Scientist: The site centres on a loop tyrosine, just ahead of a cysteine and a proline, in a UPF0033 domain-containing protein from unclassified Nitrospirota. The binder is an antibody Fv.

The target sequence: MRLDVKPDATVDTRGTYCPMPIVLAKQAIEKLAEGSVLQVFSDDDGVLKDFPDWCARTGHEYLGTVEEDGEYRSLIRRR

The starting design: VH: EVQLVESGGGLVQPGGSLRLSCAASGYTYTNKLIHWVRQAPGKGLEWVGYNNLNSGRSNYNEKFKGRFTISSDKSKNTAYLQMNSLRAEDTAVYYCSRRSGTMPFAYWGQGTLVTVSS VL: DIQMTQSPSSLSASVGDRVTITCRASQAIREFVAWYQQKPGKAPKLLIYSASNLVTGVPSRFSGSGSGTDFTLTISSLQPEDFATYYCQESYSTLPTFGQGTKVEIK

Here is the predicted structure of the unmutated complex.
């Protein structure tokens, strides 16, 4: 499945590891208006579980994650 | 279990080049990064950079960018540190390291000594 | 870049002493600091992560605390094997940085 929603902001968390992708994504998404889409780059496999879990806990909408060139690109909509 | 073995250290003259290897065994599903950290004699720890063995992407401490190149061979589960235009101040033990889950730099090799001397 | 400043640079202590080492970050990093022990000729050994989480197998006399910019490593009753150099490291940013180290020596 491709994620073709255009992001409103991007945060690059590559080189970090659990829990830092969540921490950095949280900081970035809190600066956005409701309904905005945050794109997150990461290379920690833990995000595949941690982003959906974080969204479920906070009410943000998890749009998905794709693997691109051995790394991950996730889209999350602020709610 | 994760093990890290550095090799390739030795004596080299100023201006010379040296390639270090970090052979990793084992793999954790959460992190594929191999970090390079060096320590000059009697000095503290200094992060050099990392390579992602899965993607091949590297990142550097800006201090070393241009002289040092970090690369890998995924088929050998090995990262490399190519050091060029070596200076006396590059004399150090060079370690590679990996994290474990939420623990940063949990696994370390024993290090390989690079001596840059006339 | 985040700068990590350790204090003191060295200290002398006796077996049984309580030892406290501090580390200050140049910006807030929440709890994301790690502490390492290093003995001469050996690689660093991780003791504590996320400010206060003790690595399995590390003796309970080691503890850590702090949040924001100020962090401490405490050894409650120093043992002969604890004479070493200790480093803090921020695990917050993409550019890991270490403190300059604190050498703990026998008095």
């Amino acid at each position: 499945m491709r994620l073709d929603v255009k992001p409103d902001a991007t945060v690059d968390t590559r080189g970090t590891y659990c829990p830092m992708p969540i921490v950095l994504a949280k900081q970035a998404i809190e600066k956005l208006a409701e309904g905005s889409v945050l794109q997150v780059f990461s290379d920690d496999d833990g995000v595949l579980k941690d982003f959906p879990d974080w969204c479920a806990r906070t009410g943000h909408e998890y749009l998905g994650t794709v693997e691109e060139d051995g790394e991950y690109r996730s889209l999350i909509r602020r709610r | 279990e994760v093990q890290l073995v550095e090799s390739g250290g030795g004596l080299v003259q100023p201006g010379g080049s040296l390639r270090l290897s970090c052979a990793a065994s084992g793999y954790t599903y959460t992190n594929k990064l191999i970090h390079w950290v060096r320590q000059a004699p009697g000095k503290g720890l200094e992060w050099v950079g990392y390579n992602n063995l899965n993607s091949g992407r590297s990142n550097y401490n800006e201090k070393f960018k241009g002289r040092f190149t970090i690369s890998s061979d995924k088929s050998k589960n090995t990262a490399y540190l190519q050091m060029n235009s070596l200076r006396a101040e590059d004399t150090a033990v060079y370690y590679c390291s990996r994290r474990s889950g939420t623990m940063p730099f949990a696994y370390w090799g024993q290090g390989t000594l690079v001596t840059v001397s006339s | 870049d985040i700068q990590m400043t350790q204090s003191p640079s060295s200290l002398s202590a006796s077996v049984g002493d309580r030892v406290t080492i501090t580390c200050r970050a140049s910006q807030a990093i929440r709890e994301f600091v790690a502490w390492y022990q290093q003995k001469p000729g050996k690689a660093p050994k991780l003791l504590i992560y996320s400010a206060s989480n003790l690595v399995t197998g590390v003796p309970s006399r080691f503890s850590g605390s702090g949040s924001g910019t100020d962090f401490t490593l405490t050894i409650s009753s120093l043992q002969p094997e604890d004479f070493a150099t200790y480093y803090c490291q921020e695990s917050y940013s993409t550019l890991p940085t270490f403190g300059q180290g604190t050498k703990v020596e026998i008095k």

How do they meet?

Colleague: Every structure and binding outcome here is computed, and none is measured. Numbering runs sequentially along each chain; antibody residues carry VH or VL, and unprefixed residues are the target's. VH covers the loop around Tyr17 and reaches the acidic Asp45, Asp69 and Glu71. VL meets Thr16, Pro19 and the helix bearing Met20, Val23 and Gln27.

Scientist: The first design combines VH R57Y and VH R99T. VH Arg57 forms a salt bridge with Glu71 and lies against the like-charged Arg14, while VH Arg99 rests on Tyr17. What happens?

Colleague: Predicted affinity falls, so the starting design remains the incumbent, the best so far. No reliable binding pose emerges. Removing two positive charges near acidic target residues may be the cost, but the replacements cannot be judged separately.

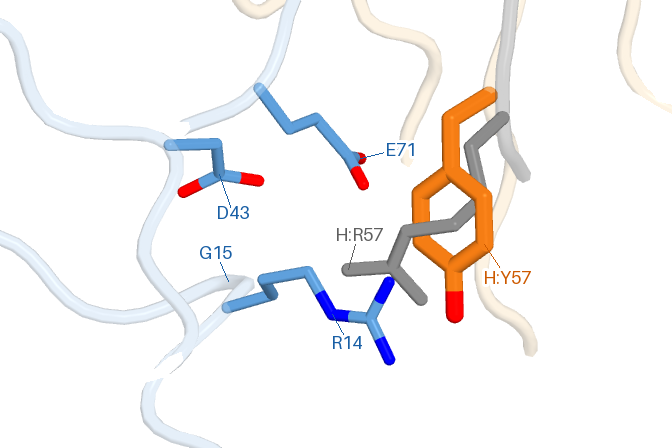
VH R57Y overlaid on the incumbent's pose near Arg14, Gly15, Asp43 and Glu71, with the old side chain gray, the new one orange and target residues blue. In every panel, a dashed line is a polar contact in that particular model; the text follows the consensus of the predictions, so the two can differ.

Scientist: What about VH N31I with VH Y50H? VH Asn31 only grazes Tyr17, and VH Tyr50 lies against Gly15.

Colleague: The pair is predicted to be damaging, and its placement is uncertain. Glycine leaves the backbone accessible to a broad ring, which the smaller histidine may cover less well, though the isoleucine could also be responsible.

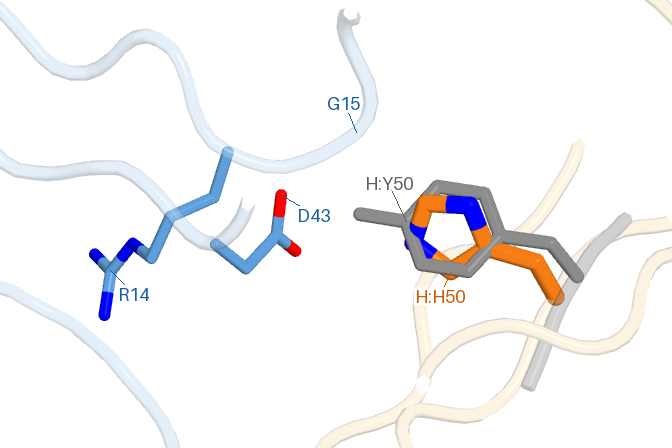
VH Y50H beside Arg14, Gly15 and Asp43.

Scientist: Next come VH L33Y and VH S55K. VH Leu33 also touches Gly15; VH Ser55 sits against Asp69 and Glu71, hydrogen-bonding to the latter.

Colleague: The modelled interaction gets weaker, with no dependable structure to inspect. Lysine complements the acids in charge but may be too long for the serine's niche, and tyrosine may crowd Gly15.

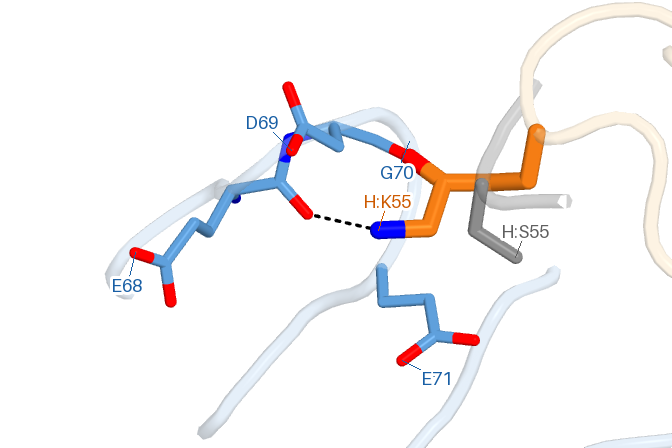
VH S55K with Glu68, Asp69, Gly70 and Glu71.

Scientist: And VH Y50F alone, which keeps the ring that covers Gly15 and removes its hydroxyl?

Colleague: Predicted affinity falls here too, and the geometry is unresolved. That suggests the hydroxyl matters, although the tyrosine's contacts show no hydrogen bond to the target.

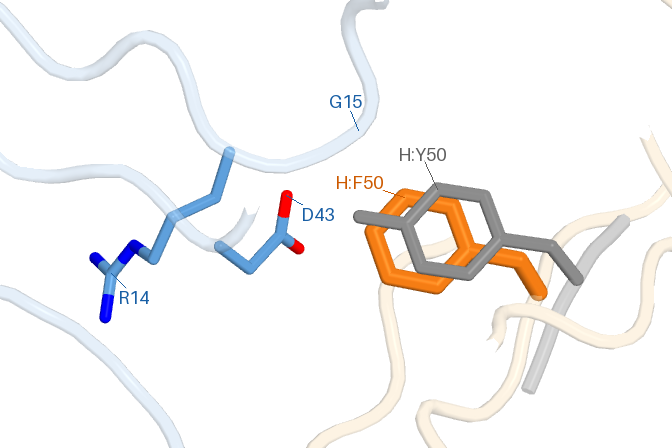
VH Y50F near Arg14, Gly15 and Asp43.

Scientist: Suppose VH Y50I, at that Gly15 contact, accompanies VL Y92F. VL Tyr92 leans on Met20 and hydrogen-bonds to Gln27.

Colleague: Together they are predicted to be damaging, and the starting design stays. The complex cannot be placed with confidence. Phenylalanine lacks the hydroxyl for a bond to Gln27, and isoleucine offers Gly15 no flat face; either could contribute.

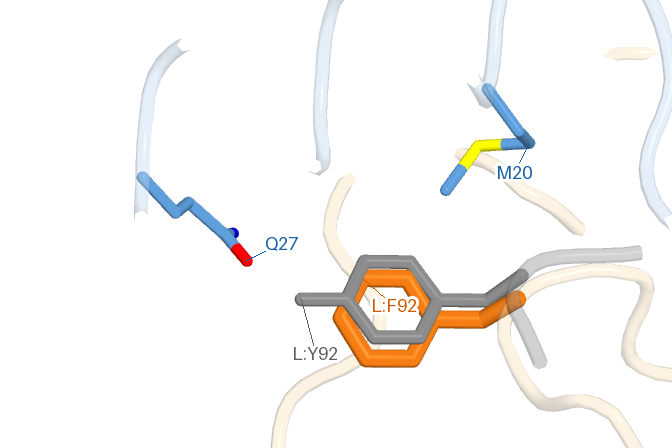
VL Y92F overlaid on the incumbent's pose beside Met20 and Gln27.

Scientist: How about VH T102R with VL R30L? VH Thr102 contacts Cys18, and VL Arg30 lies on Val23.

Colleague: Predicted affinity rises, making this design the incumbent. Yet VH Arg102 only brushes Tyr17, Cys18 and Pro19, and VL Leu30 hardly reaches Val23. Those contacts don't explain the gain, and neither replacement can take the credit alone.

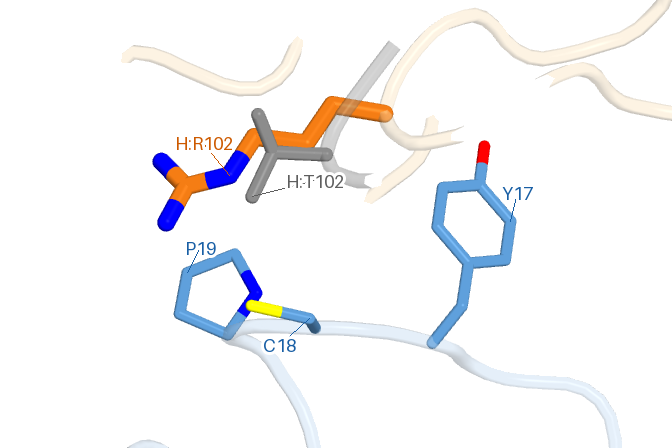
VH T102R alongside Tyr17, Cys18 and Pro19.

Scientist: Then VH R102H exchanges that arginine, with its glancing contacts, for a ring.

Colleague: It is predicted to be tolerated, faring about the same, so the incumbent keeps arginine. VH His102 settles against Cys18, and VH Ser55 gains contact with Gly70. Closer packing here apparently adds little.

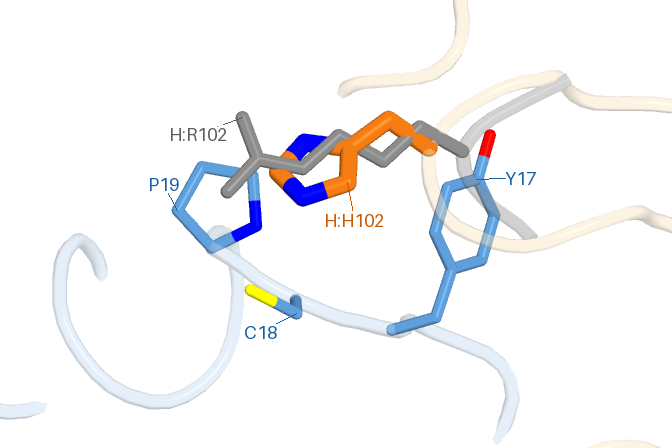
VH R102H alongside Tyr17, Cys18 and Pro19.

Scientist: In CDR-H2, VH Asn54 just skims Asp69 and Gly70. What does VH N54S do?

Colleague: The modelled interaction gets stronger, and the serine is carried forward. VH Ser54 hydrogen-bonds to the backbone of Asp69. The shorter side chain probably places its polar group where this target loop can use it.

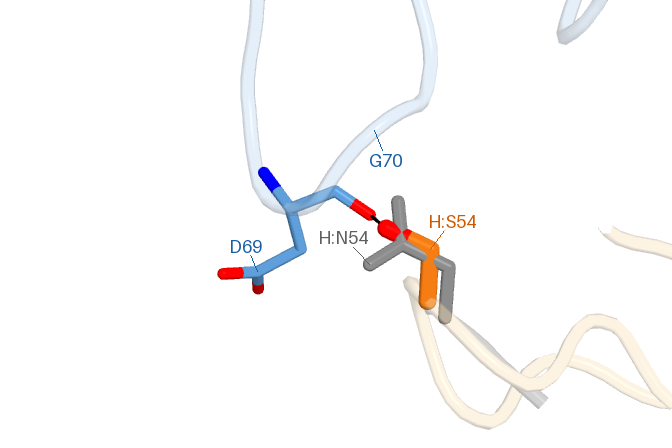
VH N54S next to Asp69 and Gly70.

Scientist: Now take VH K32N and VH P104M. In the incumbent, VH Lys32 forms a salt bridge with Asp45 and a hydrogen bond to the Gly70 backbone, while VH Pro104 rests against Tyr17.

Colleague: Predicted affinity falls sharply, leaving no trustworthy pose. Asparagine has neither lysine's charge nor its reach, and losing proline may loosen CDR-H3. Their shares of the damage are unknown.

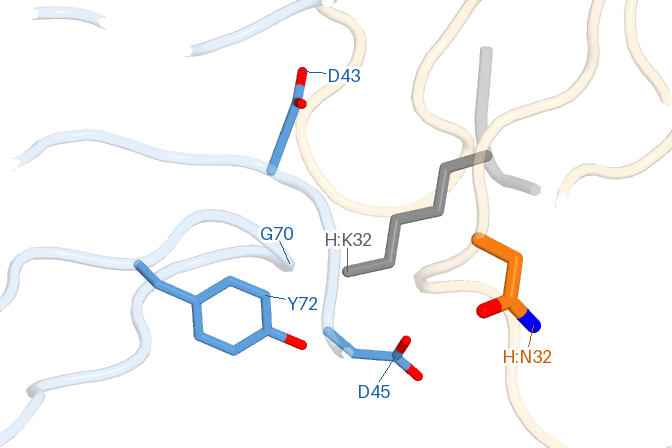
VH K32N among Asp43, Asp45, Gly70 and Tyr72.

Scientist: What of VH S55D? The serine still nestles against Asp69 and bonds to Glu71, and now shares a backbone-to-backbone hydrogen bond with Asp69.

Colleague: That replacement is predicted to be severely damaging. Its contacts cannot be assigned, but a carboxylate between two acidic target residues would probably be repelled.

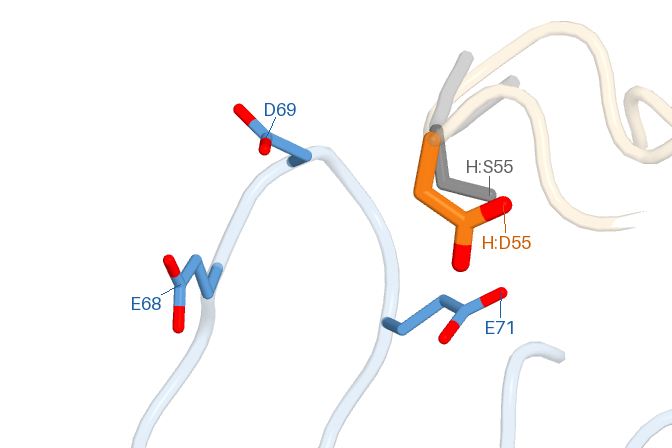
VH S55D overlaid on the incumbent's pose near Glu68, Asp69 and Glu71.

Scientist: VH R57D reverses a charge. The arginine sits close to positive Arg14 while pairing with negative Glu71, so which way does it go?

Colleague: The modelled interaction gets much weaker, and no clear arrangement appears. Aspartate is short and could repel Glu71. As the earlier design with tyrosine here also suggests, the salt bridge seems to outweigh any strain from Arg14.

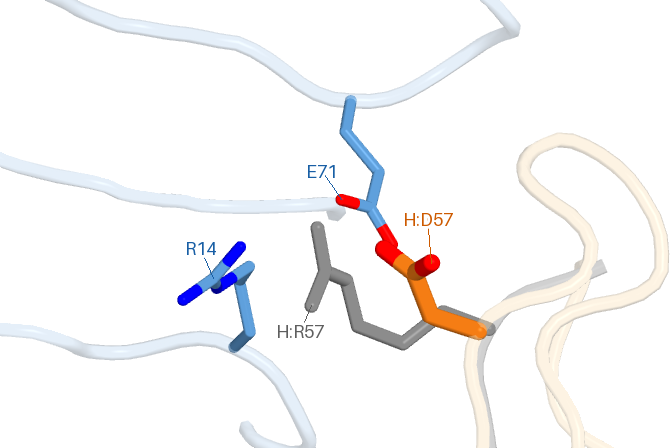
VH R57D overlaid on the incumbent's pose with Arg14 and Glu71.

Scientist: VH R99K preserves a charge. In the incumbent, VH Arg99 both lies against Tyr17 and forms a salt bridge with Asp44.

Colleague: Predicted affinity falls. VH Lys99 keeps the Tyr17 contact and hydrogen-bonds to the Gly15 backbone, but the Asp44 bridge disappears, as does the bond from VH Lys32 to Gly70. Arginine's longer, flat-ended side chain may fit this spot better.

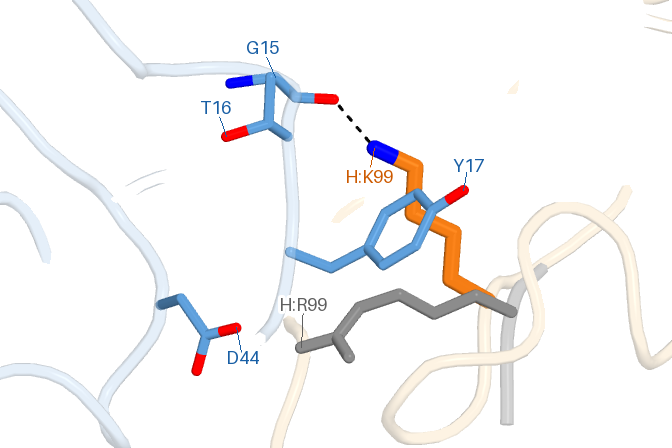
VH R99K with Gly15, Thr16, Tyr17 and Asp44.

Scientist: And if that same VH R99K comes with VL L30F? VL Leu30 makes only faint contact with Val23 and Gln27.

Colleague: The combination is predicted to be highly damaging, with no credible binding geometry. Since lysine alone costs less, the bulky phenylalanine probably adds harm, at least in this pairing, perhaps by crowding the target helix.

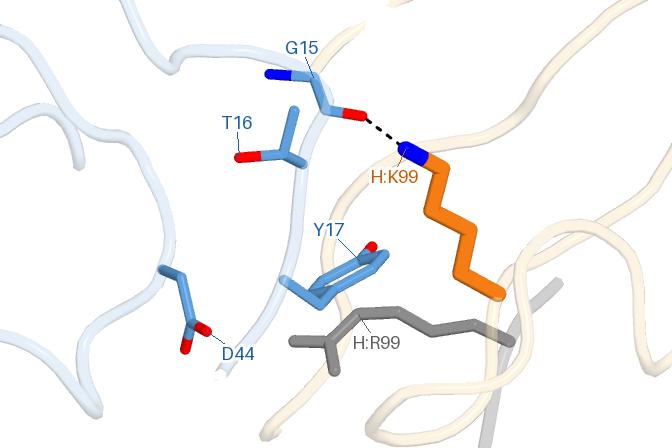
VH R99K, from the paired design, with Gly15, Thr16, Tyr17 and Asp44.

Scientist: VH S55T retains the hydroxyl at the contact with Asp69 and Glu71 and adds a methyl group. How does it fare?

Colleague: There is a steep fall in predicted affinity, and the pose is in doubt. With lysine and aspartate also appearing in unfavorable designs, I infer a tight niche where even threonine's branch is too much.

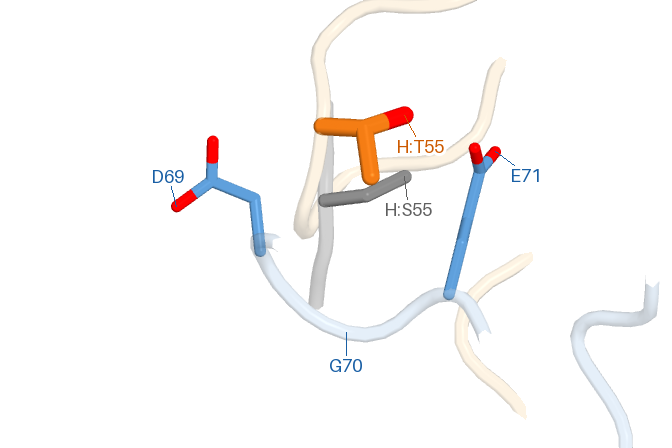
VH S55T beside Asp69, Gly70 and Glu71.

Scientist: VH Y50F returns, this time in the current incumbent, where the tyrosine still covers Gly15.

Colleague: Again the modelled interaction gets weaker, so tyrosine stays. This time the phenylalanine can be placed, and it still rests on Gly15. The contacts leave the loss unexplained; the hydroxyl might help organize the antibody's own loops.

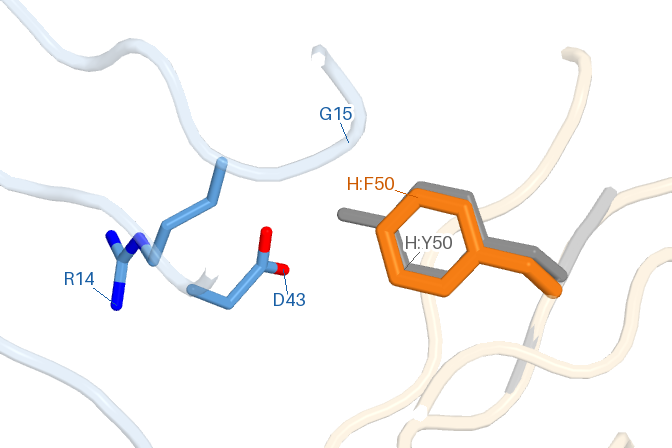
VH Y50F in this background, near Arg14, Gly15 and Asp43.

Scientist: In CDR-L3, VL Ser91 scarcely reaches Tyr17 and Met20. What follows from VL S91R?

Colleague: It is predicted to be strongly advantageous and joins the incumbent. VL Arg91 lies against Tyr17 and hydrogen-bonds to the backbones of Tyr17 and Cys18. Meanwhile VH Arg99 loses its Asp44 bridge, VH Arg102 its packing against Cys18, and VH Pro104 its packing against Tyr17. A long hydrogen-bond donor reaching the loop's carbonyls seems to more than repay those losses.

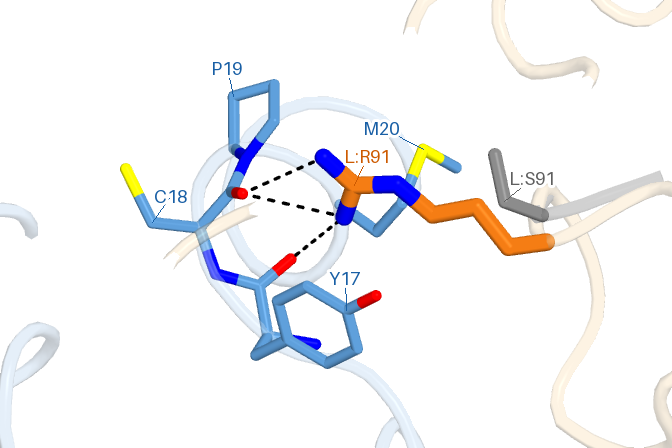
VL S91R with Tyr17, Cys18, Pro19 and Met20.

Scientist: Nearby, VL Phe32 sits on Pro19 and Met20. What about VL F32A?

Colleague: Predicted affinity falls a long way, and the incumbent stands. VL Ala32 merely grazes Met20. VL Arg91 loses its bonds to the Tyr17 and Cys18 backbones, VH Lys32 trades a hydrogen bond to the Asp43 backbone for one to Tyr72, and VH Arg99 regains Asp44. The ring probably both covers a hydrophobic patch and keeps VL Arg91 aligned with the loop.

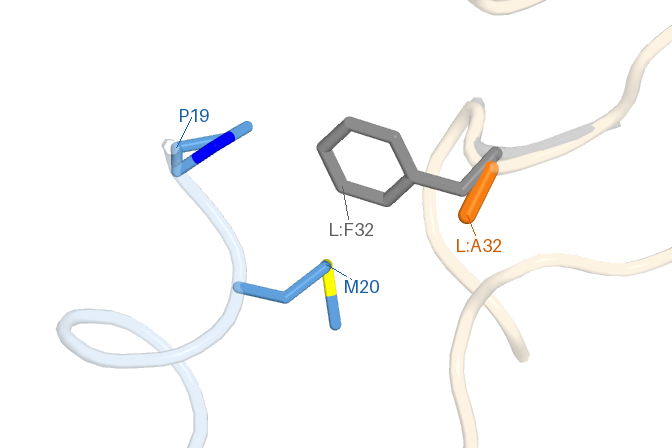
VL F32A beside Pro19 and Met20.

Scientist: Which design comes out best overall?

Colleague: The one carrying VH N54S, VH T102R, VL R30L and VL S91R. Its predicted affinity is far above that of the starting design, though confidence in its modelled interface is only moderate.

Its sequence: VH: EVQLVESGGGLVQPGGSLRLSCAASGYTYTNKLIHWVRQAPGKGLEWVGYNNLSSGRSNYNEKFKGRFTISSDKSKNTAYLQMNSLRAEDTAVYYCSRRSGRMPFAYWGQGTLVTVSS VL: DIQMTQSPSSLSASVGDRVTITCRASQAILEFVAWYQQKPGKAPKLLIYSASNLVTGVPSRFSGSGSGTDFTLTISSLQPEDFATYYCQERYSTLPTFGQGTKVEIK

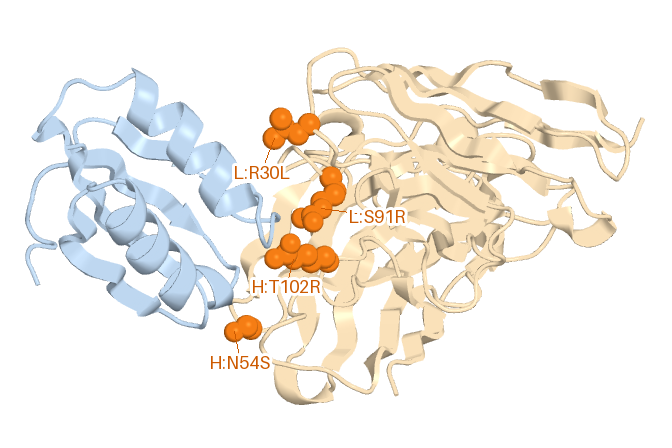
The whole final complex, with the target pale blue, the antibody pale orange and side chains that differ from the start as orange spheres.

Scientist: So what does this target want from a binder?

Colleague: At the central loop, the predictions favor a long donor, VL Arg91, bonding to the backbone of Tyr17 and Cys18, with aromatic VL Phe32 covering Pro19 and Met20. They prefer arginine to lysine at VH 99 beside Tyr17, although its Asp44 bridge appears dispensable, and tyrosine to phenylalanine at VH 50 over Gly15.

Along the acidic loop, they favor small hydroxyl side chains, VH Ser54 and VH Ser55, with positive VH Arg57 pairing with Glu71. VH Lys32 at Asp45, VH Leu33 at Gly15 and VL Tyr92 at Met20 and Gln27 also look worth keeping, though their replacements appear only in pairs. VH 102 accepts either arginine or histidine. The predictions argue against acidic side chains at VH 55 or VH 57, extra bulk at VH 55 and possibly VL 30, and stripping the ring from VL 32.